# Reading a minibinder interface on a Leptospira YcxB-like protein

The target was a YcxB-like protein domain-containing protein from Leptospira, possibly a single domain of it: MEFLYSLSADKQKKNYLFGYYNRPFLWFQRKLLGPLLLVFAGIEFWVGTDAYMKTVFTLFFGFIGIYYILRPYIFLKRIQFKAMNGKIRISNDTIQIFDEKGELRLQREDVLDLIFKKNYIFLKSRVNSVVFFLIDLDGVQGDSVLFVDTLHRFMESKTSS

The starting design was a minibinder of 72 residues: DDDDKFSKAFYSFSLSLVKSMIEEILESVEKANLSPEKKKEIKDLIEELKKKDPFTAAFELIGIDDLIEELQ

Folding the sequences together gives this model.
């Protein structure tokens, strides 16, 4: 089955932040670790009595905490977001994602996991398991319910076989 | 000694923080528009940073994020 897939540049920008803060297995540290490190640094700054340890803890946790908070916004300013016009083809044994840059082709065994969150799907692949591919269901033209059903059948076929 | 136990706990926490930062930097490496040879060089740098004290490693890992951006 073949589905047209298109996103505006503005939607791609919003999707970047959603994908960053909701990335499976990293969402906790991306949302919470920065502020927690700043709280810890602040407590040591006010309560610490040893001038050397006070300086080390405040600078170390403070700087790393700021890094975690600012990191996605630094990337957001550097990325040039563009509109995407492509398609997603789901067959019995492959998922293919096409755009202006080329084709991502995944065999059934290369699709390790599909994680559904709100109106998004995170796809984990064997080809690069460090990076999740984000699919925005709002970008699927036509029948997005059929798209989701087709993905479920694809994953059921993988499990049954 | 309470100070000694605290220092060991702090060091252990700092190692865990470095591991979390490495997970973040590895995603940046894989997303970067860099040759496979360049990505391997950066991953080798990250492996060398694991051998350093956690304070040095953490600050240098932030520098790797900037290096990746500068190289692509």
């Amino acid at each position: 089955m073949e589905f047209l897939y298109s996103l505006s540049a503005d939607k791609q920008k919003k999707n970047y932040l959603f994908g960053y803060y909701n990335r499976p297995f990293l969402w906790f540290q991306r949302k919470l670790l920065g502020p927690l490190l700043l709280v810890f640094a602040g407590i040591e700054f006010w309560v610490g009595t040893d001038a050397y340890m006070k300086t080390v803890f405040t600078l170390f946790f403070g700087f790393i905490g700021i890094y975690y908070i600012l990191r996605p916004y630094i990337f957001l300013k550097r990325i040039q977001f563009k509109a995407m016009n492509g398609k997603i083809r789901i067959s019995n044994d492959t998922i293919q994602i096409f755009d202006e840059k080329g084709e991502l082709r995944l065999q059934r065994e290369d699709v390790l996991d599909l994680i559904f969150k709100k109106n998004y799907i995170f796809l984990k692949s064997r080809v690069n398991s460090v990076v999740f591919f984000l699919i925005d269901l709002d970008g699927v033209q036509g029948d997005s319910v059929l798209f989701v059903d087709t993905l479920h059948r694809f994953m059921e076929s993988k499990t049954s076989s | 000694d309470d100070d000694d136990k605290f220092s060991k706990a702090f060091y252990s926490f700092s190692l865990s923080l470095v591991k979390s930062m490495i997970e973040e930097i590895l995603e940046s490496v894989e997303k970067a528009n860099l040759s496979p040879e360049k990505k391997k060089e950066i991953k080798d740098l990250i492996e060398e940073l694991k051998k350093k004290d956690p304070f040095t490693a953490a600050f240098e890992l932030i520098g790797i994020d900037d290096l990746i951006e500068e190289l692509q």

The site was mostly helical. The target's Leu33, Leu37, Phe57, Phe60, Phe61, Phe63 and Ile64 formed a hydrophobic face, while its Arg23, Arg30, Arg71 and Arg78 offered positive charge. The binder met them with its first and third helices. All structures and binding effects described here were computed, not measured.

Each candidate was built on and compared with the reference, meaning the best design up to that point. Changes always refer to the binder.

## 1. Positions 10 and 31

Changing phenylalanine 10 to methionine and lysine 31 to asparagine left predicted affinity about the same. Met10 kept the ring's contacts with target Phe57 and Phe61 and also reached target Glu44, suggesting that a flexible hydrophobic chain could substitute here. Asn31 only grazed target Val131, where the lysine had rested. The starting design remained the reference.

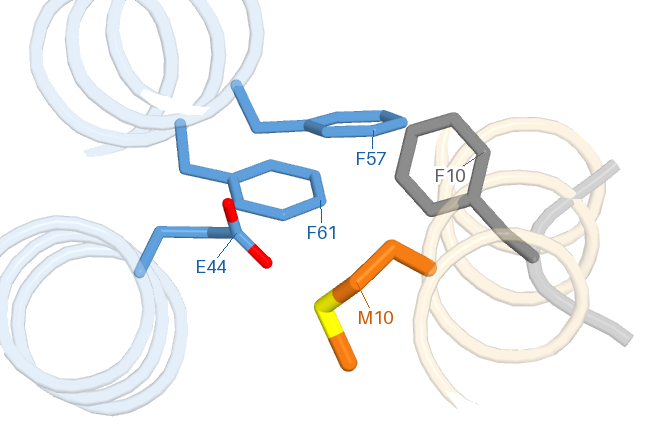
Phenylalanine 10 to methionine beside target Glu44, Phe57 and Phe61, with the old side chain gray, the new one orange and the target's residues blue. These views use one predicted model apiece and draw its polar contacts as dashes; only those that persist from model to model count as bonds in the text.

## 2. Positions 26 and 59

With leucine 26 to lysine and phenylalanine 59 to asparagine, computed binding fell sharply. No reliable pose emerged. Binder Phe59 had lain against target Phe60 and Phe63, which a small polar amide would cover poorly. Leu26 had hardly met the target, though a charge there might have disturbed the binder's fold.

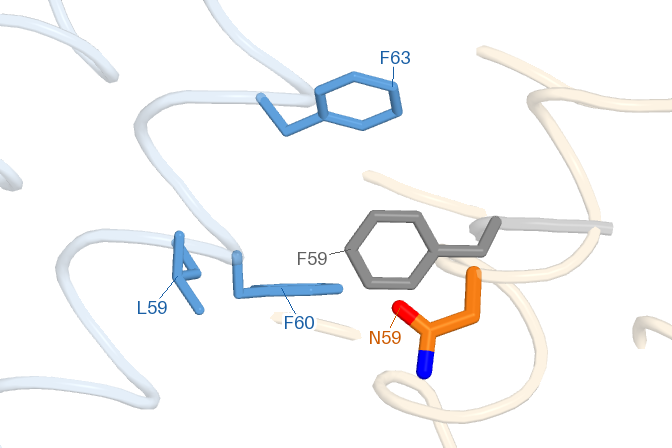
Phenylalanine 59 to asparagine, overlaid on the earlier pose, with target Leu59, Phe60 and Phe63.

## 3. Positions 20, 23 and 31

Serine 20 to lysine, glutamate 23 to glutamine and lysine 31 to arginine gave much lower predicted affinity. The binder shifted: Lys20 met target Phe28 in place of the backbone hydrogen bond with target Gln29, Gln23 left target Leu26, and Arg31 moved to target Phe25. Binder Leu17 lost target Leu37, Phe60 and Ile64, and the new contacts apparently could not compensate.

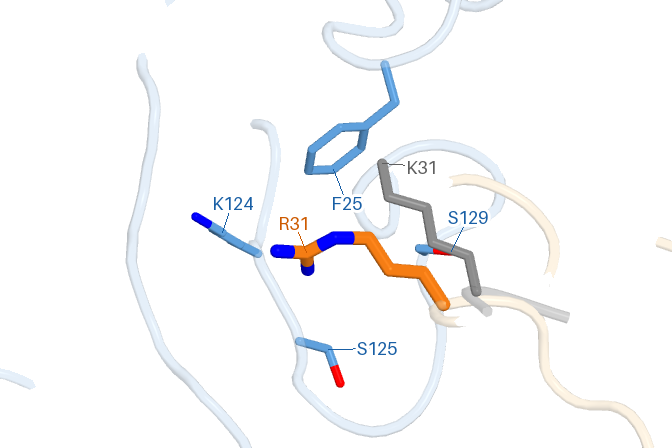
Lysine 31 to arginine, with the old binder overlaid on the new pose, near target Phe25, Lys124, Ser125 and Ser129.

## 4. Positions 14 and 65

Computed binding dropped steeply after serine 14 to proline and aspartate 65 to serine. The complex could not be modelled with confidence, and either change offered an explanation. Proline tends to disrupt a helix, while serine lacks the charge with which Asp65, hydrogen-bonded to target Tyr67, had paired with target Arg71.

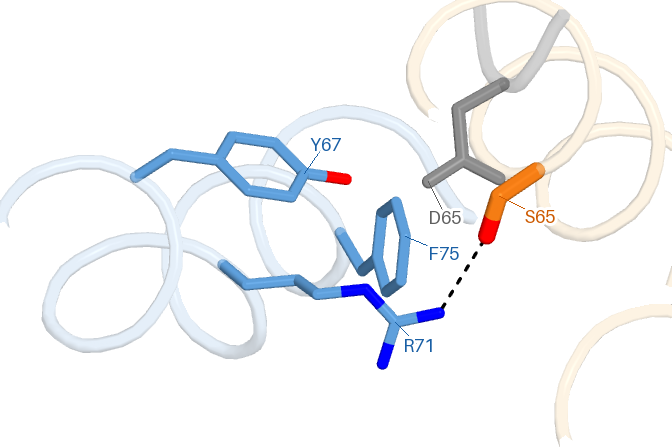
Aspartate 65 to serine, with target Tyr67, Arg71 and Phe75.

## 5. Positions 10, 17 and 23

This candidate combined phenylalanine 10 to isoleucine, leucine 17 to isoleucine and glutamate 23 to arginine, and its predicted affinity was lower. Ile10 retained target Phe57 and Phe61, and Arg23 hydrogen-bonded to target Gln29. Ile17, however, touched target Leu37 and Phe61 while giving up Leu33, Phe60 and Ile64. Branching closer to the backbone may have cost it leucine's reach.

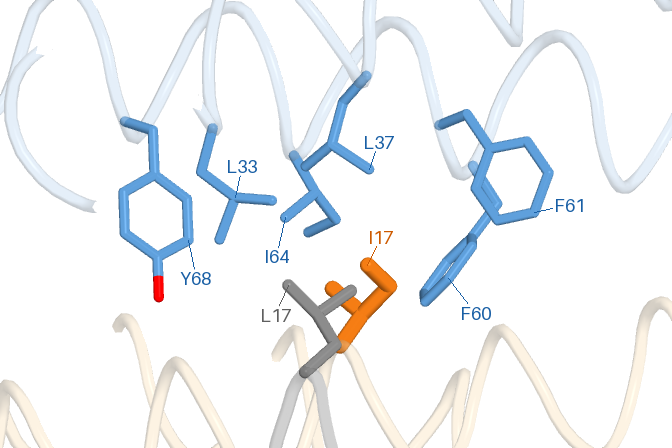
Leucine 17 to isoleucine among target Leu33, Leu37, Phe60, Phe61 and Ile64.

## 6. Positions 25, 27 and 28

Isoleucine 25 to phenylalanine, glutamate 27 to aspartate and serine 28 to glutamate sent computed binding far down. The binder's placement became uncertain. Previously, its Glu27 had formed salt bridges with target Arg23 and Arg30, and its Ser28 had hydrogen-bonded to target Arg71. Since aspartate preserved the charge, added bulk at 25 or 28 seemed the likelier problem.

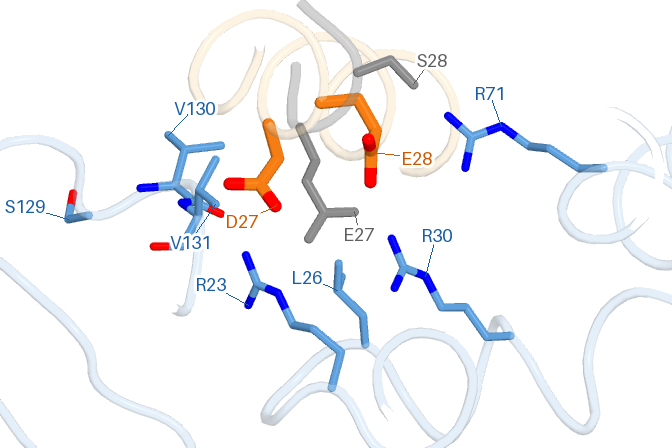
Glutamate 27 to aspartate and serine 28 to glutamate, overlaid on the earlier pose, near target Arg23, Arg30 and Arg71.

## 7. Positions 13, 30 and 31

Phenylalanine 13 to alanine, glutamate 30 to aspartate and lysine 31 to asparagine raised predicted affinity. Ala13 touched target Phe40 instead of Leu37 and Phe61. Binder Phe10 also gained target Phe40, and binder Ser14 settled against target Phe60, so removing the ring may have let the helix sit closer. Asp30 traded target Asn128 and Val130 for Ser129, while Asn31 stayed peripheral. No single change could be credited, and all three were carried forward in the new reference.

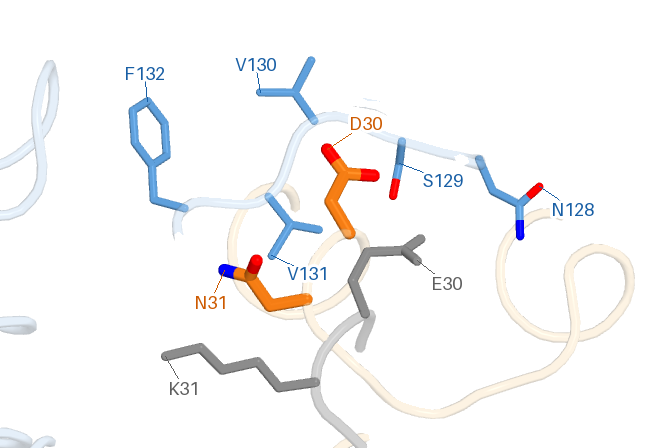
Glutamate 30 to aspartate and lysine 31 to asparagine beside the target stretch from Asn128 to Phe132.

## 8. Positions 55 and 70

Predicted affinity was far lower with phenylalanine 55 to aspartate and glutamate 70 to leucine. Phe55 had covered target Val56, Phe57 and Phe60; Asp55 kept only Phe60, and the pose moved. Leu70 found target Phe75, but that probably did little to offset a charge placed against a hydrophobic patch.

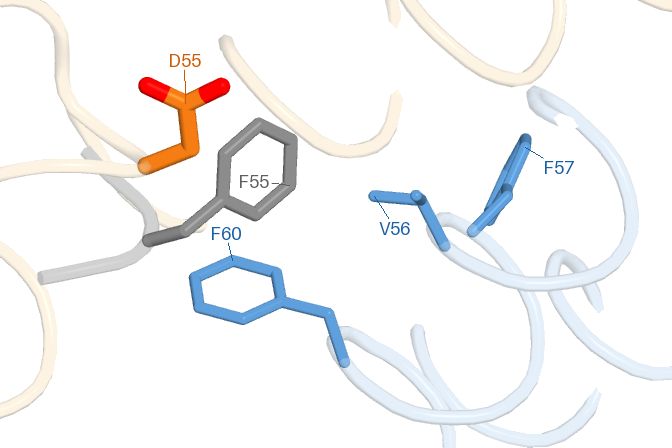
Phenylalanine 55 to aspartate, with target Val56, Phe57 and Phe60.

## 9. Positions 14, 62 and 69

Serine 14 to lysine, isoleucine 62 to valine and glutamate 69 to tyrosine caused a large fall in computed binding. Without a dependable pose, only the old contacts gave clues. Ser14 had sat against target Phe60 and Phe61, an unpromising place for a long charged chain. Valine shortened the side chain touching target Tyr67, and tyrosine removed an acid beside target Arg78.

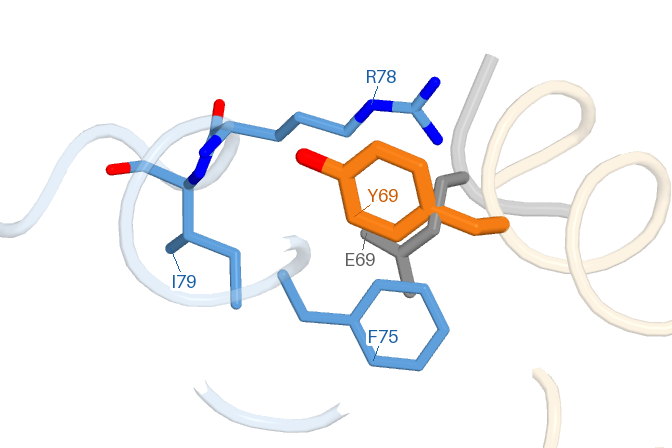
Glutamate 69 to tyrosine, with target Phe75, Arg78 and Ile79.

## 10. Positions 3, 6 and 58

Computed binding went down with aspartate 3 to glutamine, phenylalanine 6 to tyrosine and alanine 58 to leucine. Gln3 touched target Thr49 without the former hydrogen bond, and Tyr6 exchanged target Glu44 for Ile43. Leu58 still met target Phe60, but the pose shifted and binder Ser14 and Leu17 both lost that ring. The larger side chains may have propped the interface open.

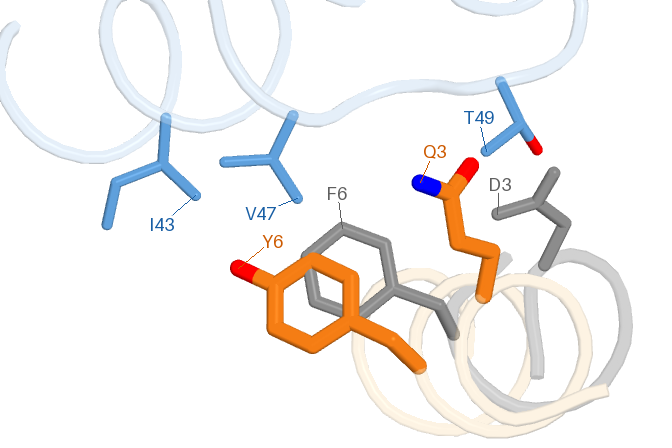
Phenylalanine 6 to tyrosine and aspartate 3 to glutamine, with the old binder overlaid on the new pose, near target Ile43, Val47 and Thr49.

## 11. Positions 14, 17 and 27

Serine 14 to methionine, leucine 17 to tyrosine and glutamate 27 to tyrosine lowered predicted affinity greatly. No convincing arrangement was found. Leu17 had nestled among target Leu33, Leu37, Phe60, Phe61 and Ile64, so enlarging both it and nearby Ser14 plausibly crowded the centre. Tyr27 also lacked the charge to pair with target Arg23 and Arg30.

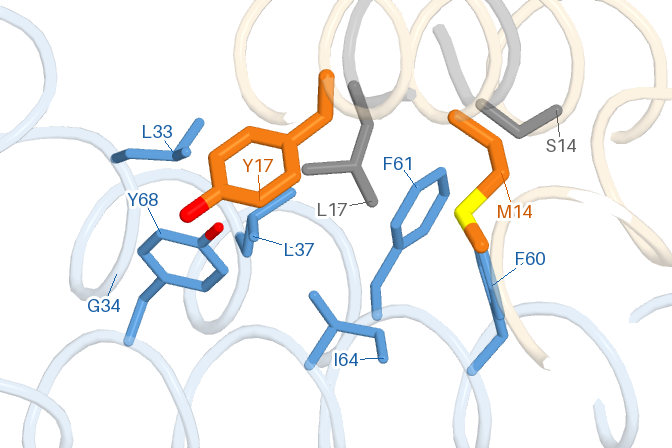
Leucine 17 to tyrosine and serine 14 to methionine, overlaid on the earlier pose, near target Leu33, Leu37, Phe60 and Phe61.

## 12. Positions 14, 24 and 27

After serine 14 to alanine, glutamate 24 to serine and glutamate 27 to serine, computed binding was far weaker. The salt bridges from binder Glu24 to target Arg30 and Arg71 disappeared, as did those from Glu27 to target Arg23 and Arg30. In the shifted pose, Ala14 touched target Phe40 and Phe61. The missing acids seemed a likelier cause than this modest change at 14.

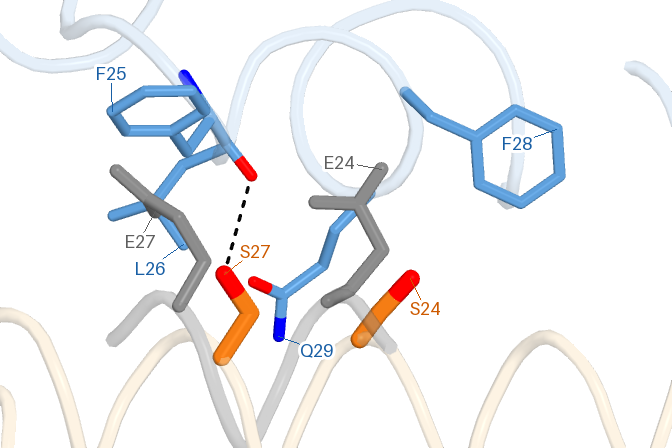
Glutamate 24 to serine and glutamate 27 to serine, with the old binder overlaid on the new pose, near target Phe25, Leu26, Phe28 and Gln29.

## 13. Positions 14, 27 and 69

Serine 14 to aspartate, glutamate 27 to arginine and glutamate 69 to lysine brought a steep decline in predicted affinity. The model could not place the binder securely. Reversing the charges at 27 and 69 would invite repulsion from target Arg23, Arg30 and Arg78, while Asp14 would put a charge against target Phe60 and Phe61.

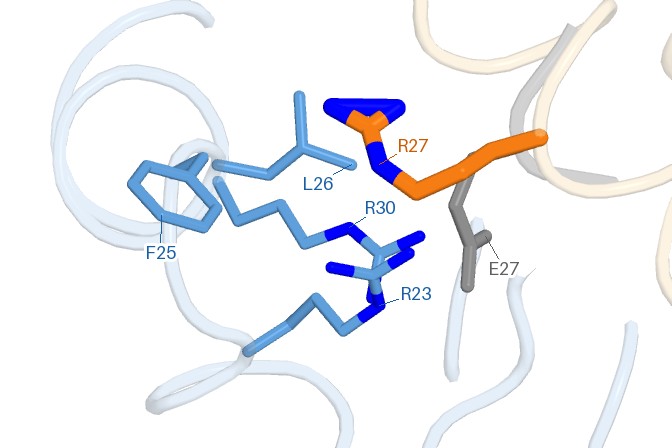
Glutamate 27 to arginine, overlaid on the earlier pose, with target Arg23, Phe25, Leu26 and Arg30.

## 14. Positions 17, 59 and 65

With leucine 17 to valine, phenylalanine 59 to tyrosine and aspartate 65 to glutamate, computed binding went down heavily. Val17 lost target Leu33 and Phe61, and Tyr59 kept target Phe63 but lost Phe60 and Ile64. Glu65 preserved the hydrogen bond to target Tyr67 and the salt bridge with target Arg71, pointing to thinner hydrophobic coverage as the probable cause.

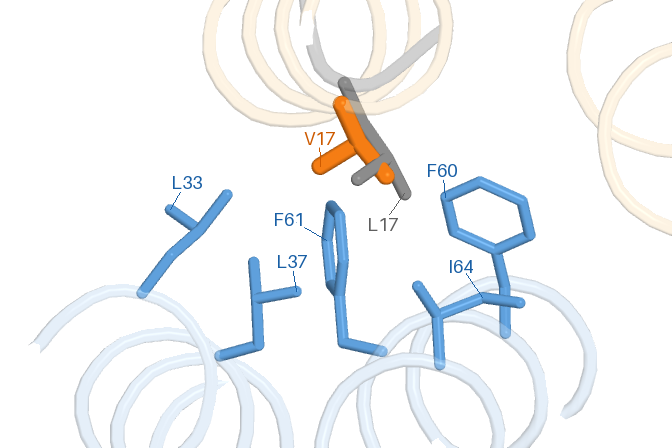
Leucine 17 to valine among target Leu33, Leu37, Phe60, Phe61 and Ile64.

## 15. Positions 24 and 55

Glutamate 24 to lysine and phenylalanine 55 to valine left predicted affinity much lower. The pose was too uncertain to interpret. Lysine would face the like charges of target Arg30 and Arg71, and valine could hardly span target Val56, Phe57 and Phe60 as the ring had.

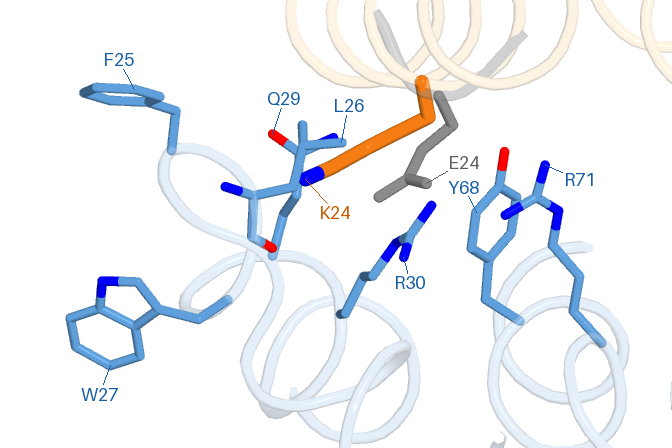
Glutamate 24 to lysine, overlaid on the earlier pose, near target Gln29, Arg30, Tyr68 and Arg71.

## 16. Positions 24, 59 and 69

A large drop in computed binding followed glutamate 24 to serine, phenylalanine 59 to tyrosine and glutamate 69 to glutamine. No trustworthy complex resulted. The candidate gave up acids facing target Arg30, Arg71 and Arg78 and added a hydroxyl near target Phe60 and Phe63. Any of these could have contributed.

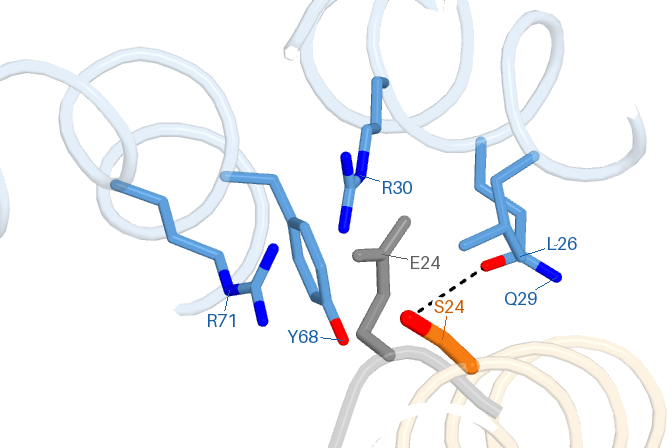
Glutamate 24 to serine, near target Gln29, Arg30, Tyr68 and Arg71.

## 17. Positions 28 and 55

Serine 28 to glycine and phenylalanine 55 to leucine lowered predicted affinity. Gly28 lost the hydrogen bond to target Arg71, and glycine also tends to loosen helices. Leu55 retained target Phe60 but not Val56 or Phe57, suggesting that this patch needed breadth as well as hydrophobicity.

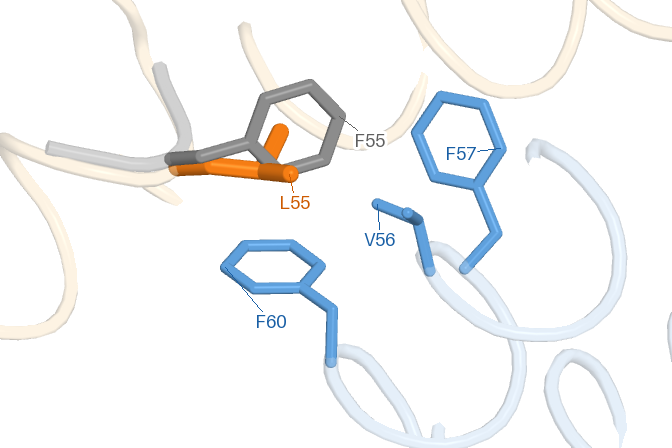
Phenylalanine 55 to leucine, with target Val56, Phe57 and Phe60.

## 18. Positions 24 and 25

Computed binding went up with glutamate 24 to aspartate and isoleucine 25 to threonine. Asp24 kept the salt bridges with target Arg30 and Arg71 but released target Tyr68 and Gln29, the latter now hydrogen-bonding to binder Glu23. Thr25, like the isoleucine, only brushed target Arg71, and binder Ser14 lost target Phe60 and Phe61. These contacts did not clearly explain the gain. Both changes were carried forward in the new reference.

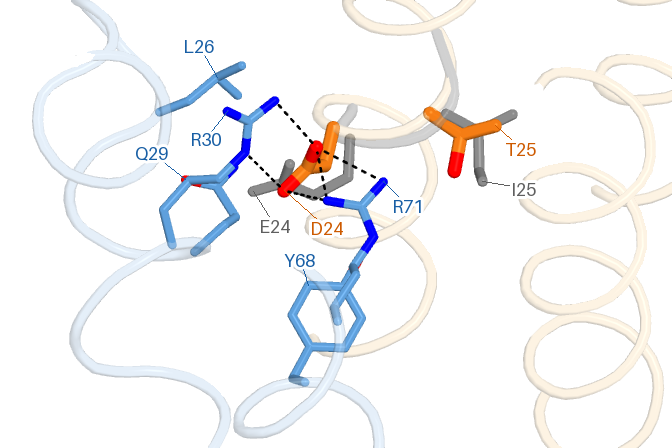
Glutamate 24 to aspartate and isoleucine 25 to threonine, near target Gln29, Arg30, Tyr68 and Arg71.

## 19. Positions 10, 27 and 70

Phenylalanine 10 to methionine, glutamate 27 to aspartate and glutamate 70 to aspartate left predicted affinity essentially unchanged. Met10 kept target Phe40 and Phe57 but lost Ile43, Glu44 and Phe61. Asp27 preserved the salt bridges with target Arg23 and Arg30, and Asp70 added one with target Arg78. Gains and losses may have cancelled, and the reference stayed in place.

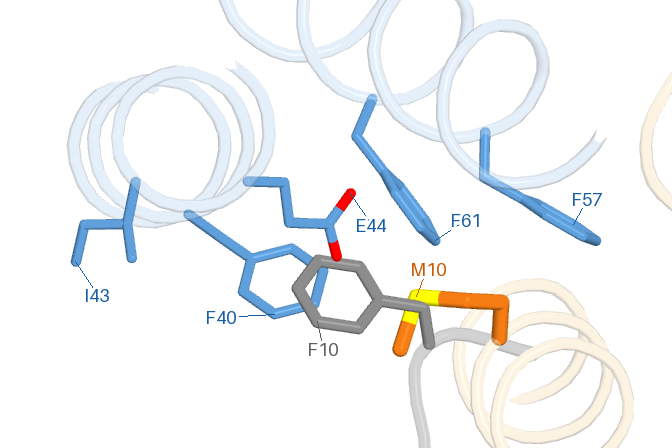
Phenylalanine 10 to methionine among target Phe40, Ile43, Glu44, Phe57 and Phe61.

## The resulting design

Candidate 18 was the best overall, with a confidently modelled interface and higher predicted affinity than the start. It carried Ala13, Asp24, Thr25, Asp30 and Asn31.

Its sequence was: DDDDKFSKAFYSASLSLVKSMIEDTLESVDNANLSPEKKKEIKDLIEELKKKDPFTAAFELIGIDDLIEELQ

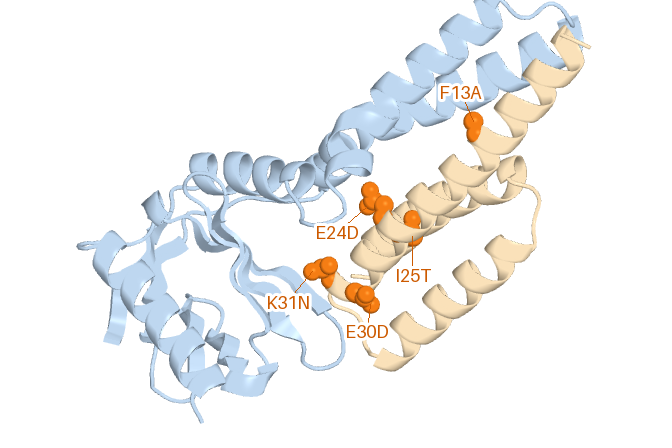
The whole final complex, with the target pale blue, the binder pale orange and the side chains that differ from the start as orange spheres.

## What the predictions favored for this target

Because changes always came in groups, preferences at single positions remained inferences. On the target's hydrophobic face, the predictions favored binder Leu17 at the centre, Phe55 over target Val56, Phe57 and Phe60, and Phe59 over target Phe60, Phe63 and Ile64. Position 10 accepted phenylalanine or methionine. Small side chains seemed to suit the positions around these anchors: Ala13, Ser14 and Ala58.

Opposite the target's arginines, the predictions favored acids on the binder: position 24 for Arg30 and Arg71, position 27 for Arg23 and Arg30, position 65 for Arg71, and positions 66 and 69 near Arg78. Aspartate and glutamate both formed the bridges at 24 and 27, so charge appeared to matter more than length.

The changes to avoid, on this computed evidence, were neutralizing or reversing those acids, shrinking the anchors at 17, 55 and 59 or making them polar, and putting bulk, charge or proline at position 14.